The target is a tyrosine-specific protein phosphatase domain-containing protein from Capnocytophaga.

Target sequence: MKKTLLIYFILFALLPLWSQHKATLIHADANLYKVDSLLYRSEQLVAEDRAIIKNIPIKSIVNLRYFTRSGDKKIFNASDNIKLINHPLLTWRIKAPEIAQTLKIIREHQKQGAVLIHCYHGADRTGIMVAMYRIIYHNWTIEQAKKEMLNGPYGYHSVWKNLEALFTESTVKEVRKHLGMQ

Starting nanobody, numbered sequentially along the chain: QVQLVESGGGLVQAGGSLRLSCAASGRTSSIYLMGWFRQAPGKEREFVAAIDWIDGSTYYADSVKGRFTISRDNAKNTVYLQMNSLKPEDTAVYYCAAHTGSNDNDGIVRLFDYWGQGTQVTVSS

All structures and outcomes here come from comparing computed predictions, not from measurement.

Provided D104E is present, the binder's hold on the target is predicted to loosen sharply. In the starting design, our first incumbent, Asp104 of CDR3 forms salt bridges with the target's Arg65 and Arg125 and hydrogen bonds to the backbone of Tyr66 and Phe67. The mutant cannot be placed reliably on the target. Glutamate keeps the charge but is one carbon longer, so the site probably demands an exact reach.

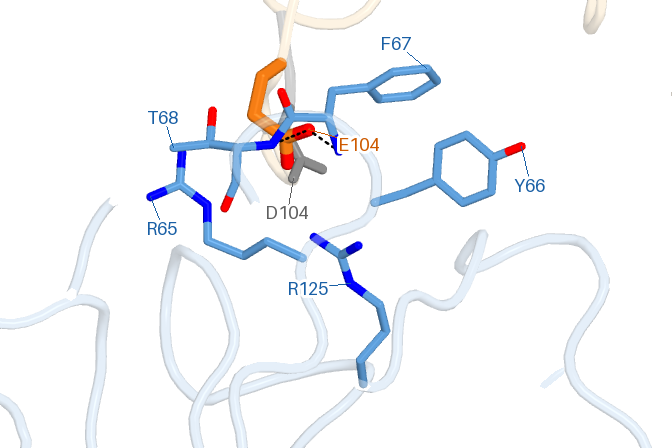
D104E beside the target's Arg65, Tyr66, Phe67 and Arg125, with the old side chain gray, the new one orange and target residues blue. The close-ups each come from a single predicted structure, whose polar contacts are dashed; the text goes by what most predictions agree on, which may be fewer bonds.

The G101L+N105H variant is predicted to be a much weaker binder than the incumbent. In CDR3, Gly101 only grazes the target's Phe67, while Asn105 rests against its Tyr120. With both enlarged, no dependable binding arrangement emerges. Crowding is plausible, but neither swap can be singled out.

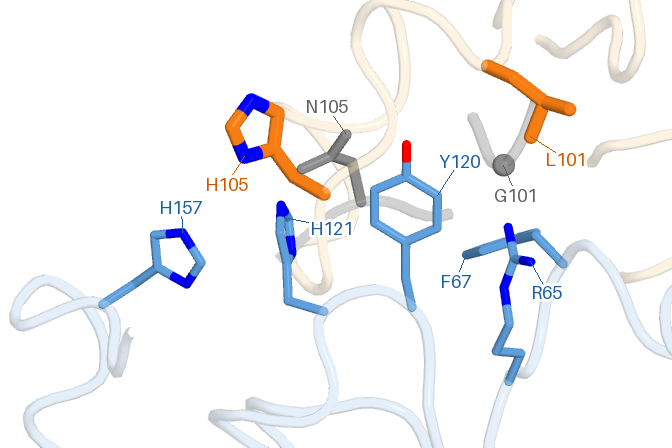
G101L+N105H with the target's Phe67, Tyr120 and His121.

If the binder is given D52S+D106I, it will likely bind far worse. Asp52 in CDR2 hydrogen bonds to the target's Trp92 and pairs with Arg93. Asp106 in CDR3 pairs with the target's Arg125 and hydrogen bonds to Thr91, despite lying near the like-charged Asp124. Neither replacement can form a salt bridge, which may be why the predicted complex becomes uncertain, though the two losses cannot be separated.

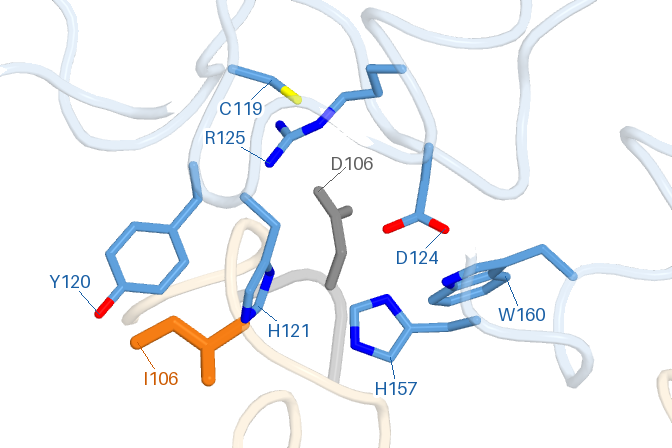
D106I laid onto the earlier pose, near the target's Asp124, Arg125 and Trp160.

With N105Y, the binder likely ranks far below the incumbent. Asn105 lies against the target's Tyr120, and a tyrosine might in principle stack there, yet the mutant finds no trustworthy placement. A large ring seems a poor substitute for the compact amide.

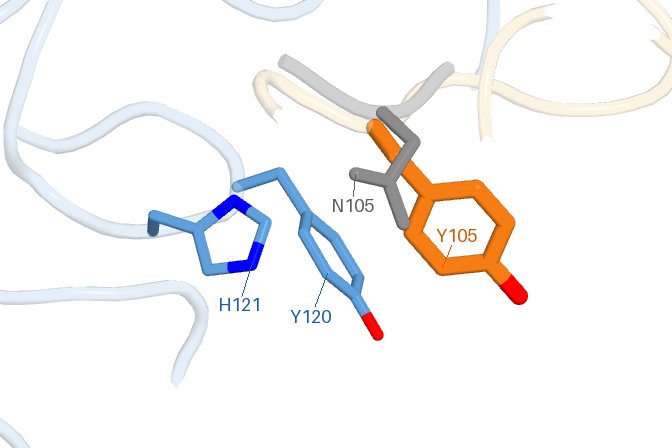
N105Y next to the target's Tyr120 and His121.

On a quick pass, S102E+G107D seems to help predicted binding. Position 102 in CDR3 makes no lasting target contact as either residue. Nearby, Gly107 only brushes the target's His121 and His157, whereas Asp107 settles against His157. The neighbors gain too: Asn105 hydrogen bonds to the target's His121, and Asp106 adds contact with Thr91 and a backbone hydrogen bond to His157. The loop appears better seated, though neither swap is tested alone. This mutant becomes the incumbent.

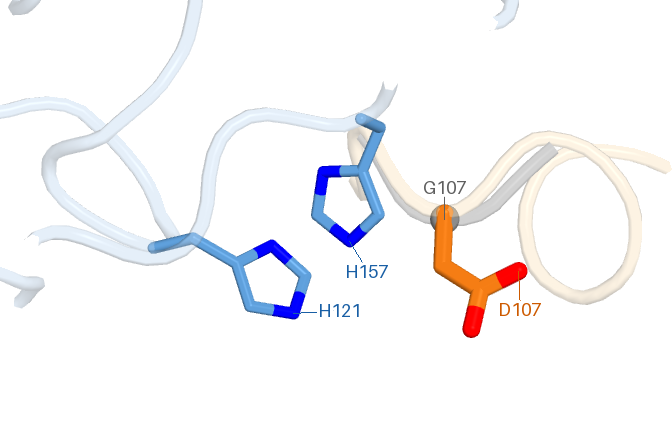
G107D beside the target's His121 and His157.

The model suggests that G101M+D104V leaves affinity far lower than before. Methionine adds bulk where the binder's Gly101 skims the target's Phe67, and valine has no carboxylate to offer its Arg65 and Arg125. No reliable complex results. Losing Asp104 could be enough, given the glutamate result, but methionine may contribute.

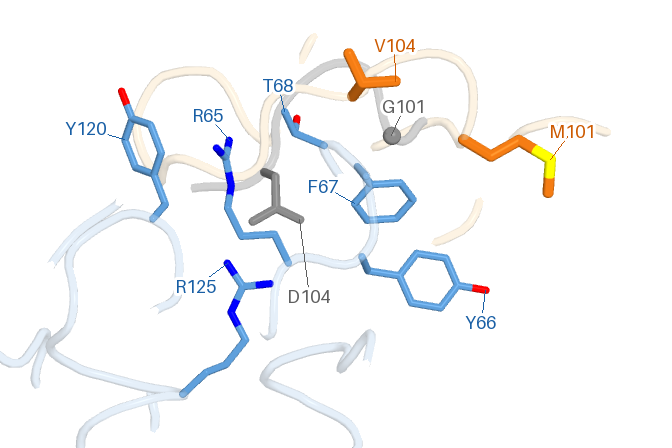
G101M+D104V laid onto the earlier pose, near the target's Arg65, Phe67 and Arg125.

Provided N103L+L111F is present, the binder's grip is expected to slacken greatly. In CDR3, Asn103 has only glancing contact with the target's Phe67, and Leu111 nestles against its Trp92 and Trp160. Both swaps offer hydrophobic side chains to aromatic neighbors, yet the mutant's position on the target is left unresolved. The contacts do not reveal which swap is responsible.

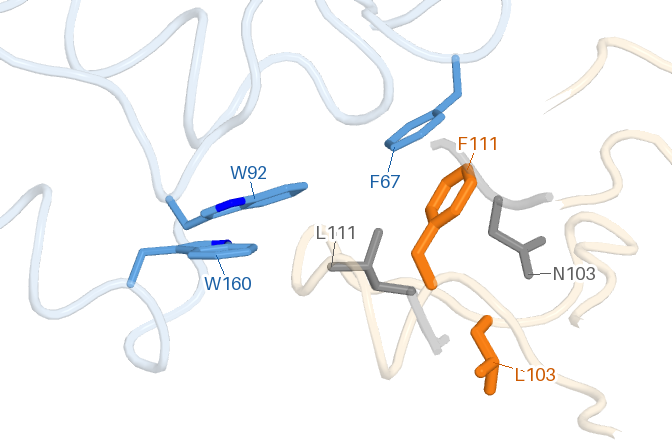
N103L+L111F with the target's Phe67, Trp92 and Trp160.

The G101K+D104Y variant comes out as a far weaker predicted binder than the incumbent. Tyrosine replaces the Asp104 carboxylate held by the target's Arg65 and Arg125, while lysine puts a long, positive side chain at Gly101, beside the target's Phe67. The prediction settles on no credible arrangement. Both swaps make CDR3 less negative, which probably suits an arginine-bearing site poorly.

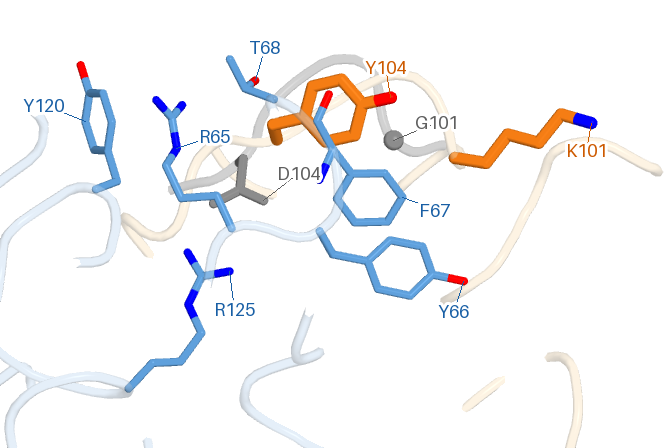
G101K+D104Y laid onto the earlier pose, near the target's Arg65, Phe67 and Arg125.

Given D55G, the binder will likely bind the target better. This CDR2 position sits at the fringe of the target's Arg93 both before and after. The binder's Asp52 regains close contact with the target's Trp92 but loses its hydrogen bond to it, and the binder's Leu111 slips off that ring. This mixed exchange does not clearly explain the gain; glycine may let CDR2 turn more comfortably. The swap joins S102E+G107D in the incumbent.

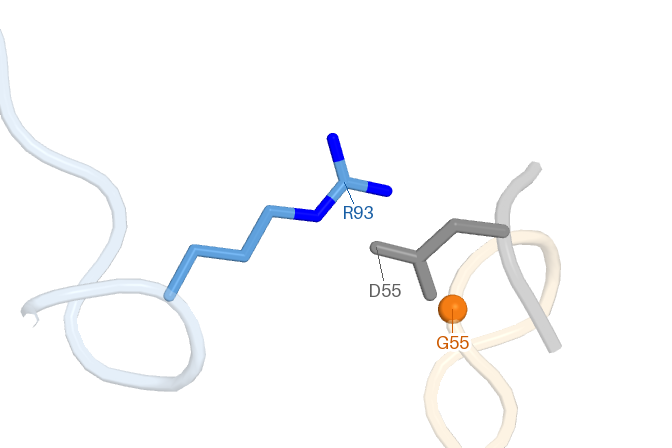
D55G near the target's Arg93.

With N105S, the binder likely ranks below the incumbent. Asn105 now touches the target's Tyr120 and His121 and hydrogen bonds to the histidine. Serine keeps only the Tyr120 contact, presumably because it is too short to reach further. Set beside the tyrosine result, this suggests that the position needs a polar group of about asparagine's size.

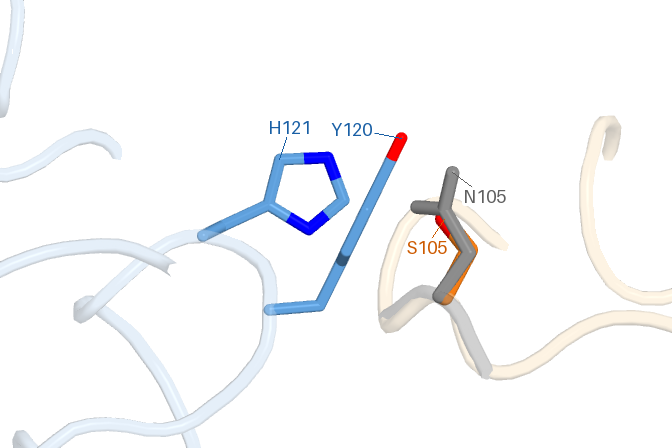
N105S beside the target's Tyr120 and His121.

At first look, Y32F+D104L seems to hurt predicted binding badly. Tyr32 in CDR1 lies against the target's Tyr66, Phe67, Leu90 and Trp92, and phenylalanine removes only its hydroxyl. Leucine resembles Asp104 in shape but can neither pair with the target's arginines nor accept its backbone hydrogen bonds. The mutant has no well-defined placement. Leucine is the likelier cause, although the pairing leaves that unproven.

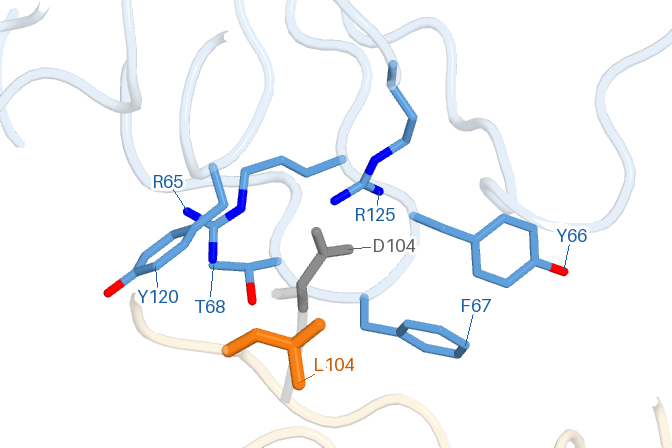
D104L laid onto the earlier pose, near the target's Arg65, Tyr66, Phe67 and Arg125.

The model suggests that G101D leaves affinity much lower than before. Asp101 makes fuller contact with the target's Phe67 than glycine does, but the binder's Asp106 no longer presses against the target's Thr91. A side chain here may distort CDR3, since glycine allows backbone angles that other residues resist. An added contact need not mean a better design.

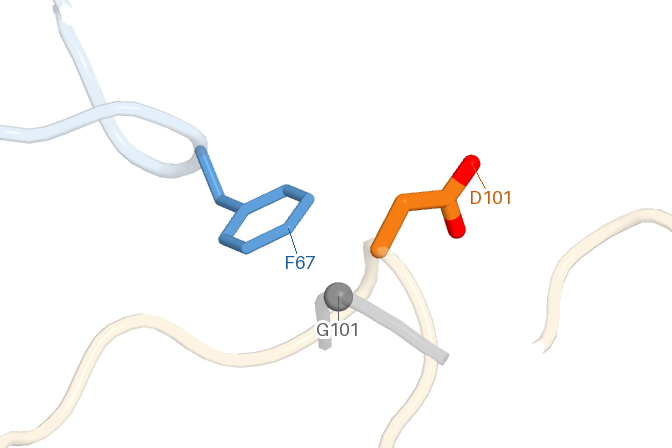
G101D next to the target's Phe67.

Provided S29D is present, the binder's hold is predicted to tighten. Neither serine nor aspartate at this CDR1 position keeps steady contact with the target, so the contacts do not explain the result. An effect on loop shape or long-range electrostatics is possible. The swap is carried forward in the incumbent.

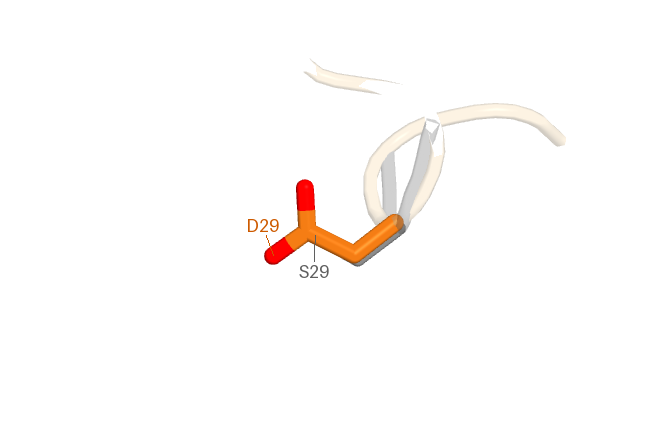
S29D, with no target residue close enough to be drawn.

The N105Y+L111I variant is expected to be a much weaker binder than the incumbent. Tyr105 keeps the contact with the target's Tyr120 but loses His121, hydrogen bond included. Ile111, branched closer to its backbone, hardly reaches the target's Trp160, on which leucine rests. A new backbone hydrogen bond from the binder's Asp106 to the target's His121 does not compensate. N105Y fares badly alone on the starting design, so isoleucine's share is unclear.

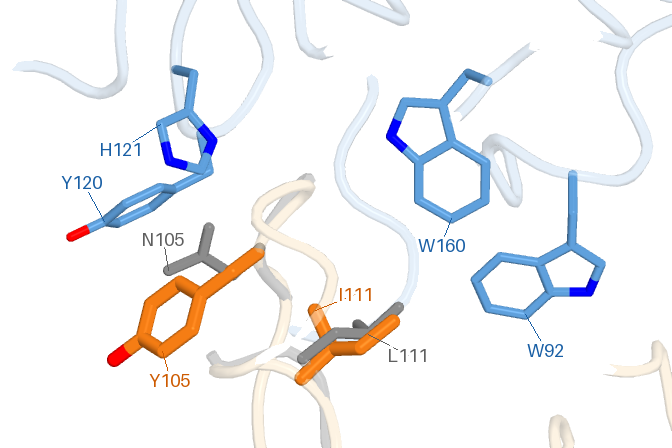
N105Y+L111I with the target's Trp92, Tyr120, His121 and Trp160.

If the binder receives H99D+V109I, it will likely bind far worse. In CDR3, His99 leans on the target's Phe67 and Trp92, while Val109 has no consistent target contact. The mutant cannot be positioned with confidence. Trading a ring for a small, charged group between aromatics is the natural suspect, but isoleucine could also disturb the loop.

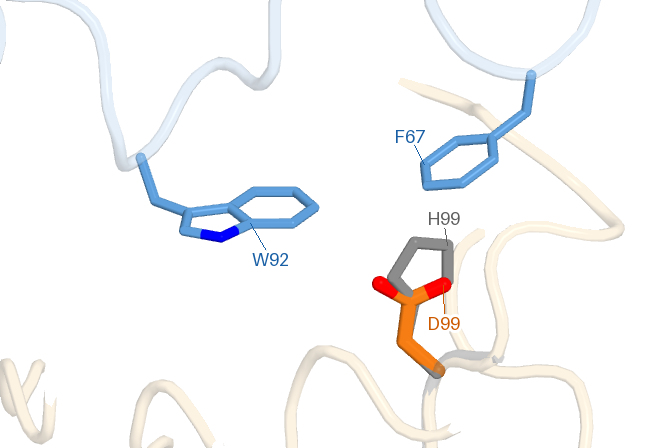
H99D laid onto the earlier pose, beside the target's Phe67 and Trp92.

With Y32M, the binder likely falls below the incumbent. Methionine preserves this CDR1 position's contacts with the target's Phe67, Leu90 and Trp92 but gives up Tyr66, and the binder's Leu111 returns to the target's Trp92. A broad, flat ring probably covers this patch better than a slim, flexible chain.

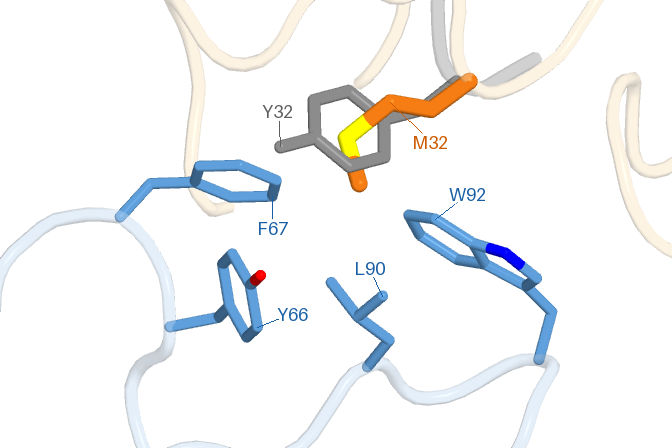
Y32M among the target's Tyr66, Phe67, Leu90 and Trp92.

On a quick pass, G101R seems to hurt predicted binding. Arginine, like glycine, merely skims the target's Phe67. Meanwhile the binder's Asn105 eases away from the target's His121, and its Asp106 from Thr91. The penalty is smaller than with aspartate, but since both charges lose the same Thr91 contact, the problem is probably having a side chain here at all.

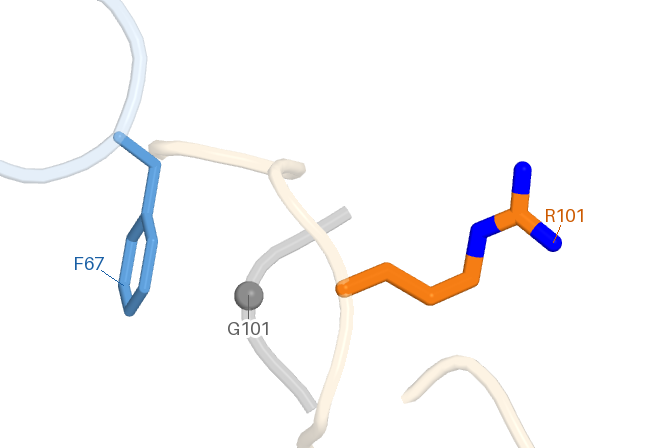
G101R near the target's Phe67.

The best design overall carries S29D+D55G+S102E+G107D. It is predicted to bind far better than the starting nanobody, with a confidently modelled interface.

Final sequence: QVQLVESGGGLVQAGGSLRLSCAASGRTDSIYLMGWFRQAPGKEREFVAAIDWIGGSTYYADSVKGRFTISRDNAKNTVYLQMNSLKPEDTAVYYCAAHTGENDNDDIVRLFDYWGQGTQVTVSS

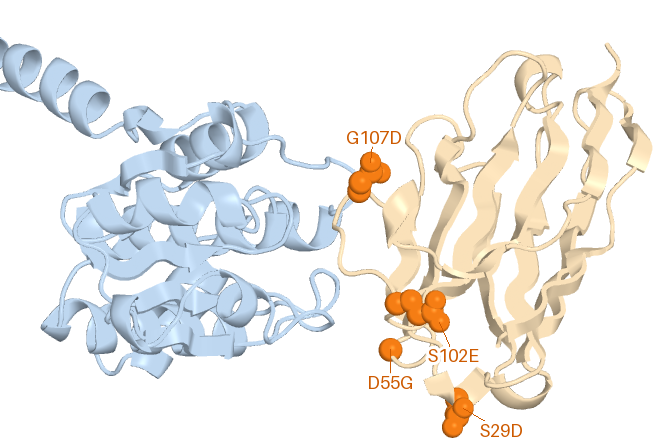
The final complex, with the target pale blue, the binder pale orange and the side chains that differ from the start as orange spheres.

For this target, the predictions favor a precisely fitted, acidic CDR3. Keep the binder's Asp104 for the target's Arg65, Arg125 and the backbone of Tyr66 and Phe67; even glutamate is a poor replacement. The binder's Asp106 also pairs with Arg125, and its Asp52 with Arg93, though these two are only changed together. Position 105 favors asparagine, which reaches the target's His121, and Asp107, introduced with Glu102, adds contact with its His157.

Around this polar core, the modelled interface relies on rings and hydrophobic side chains. The binder's Tyr32 and His99 cover the target's Phe67 and Trp92, with its Leu33 and Tyr59 also on Trp92. The binder's Phe47, Ile108 and Leu111 lie along the target's Val159 and Trp160. Of these positions, only 32 is tested alone, and it prefers tyrosine to methionine.

The predictions argue against a side chain at 101, any change at 104, and either a bulky ring or a shorter side chain at 105. They favor leaving the core intact and varying its edges, as with Asp29 and Gly55, whose computed benefits have no clear explanation in direct contacts.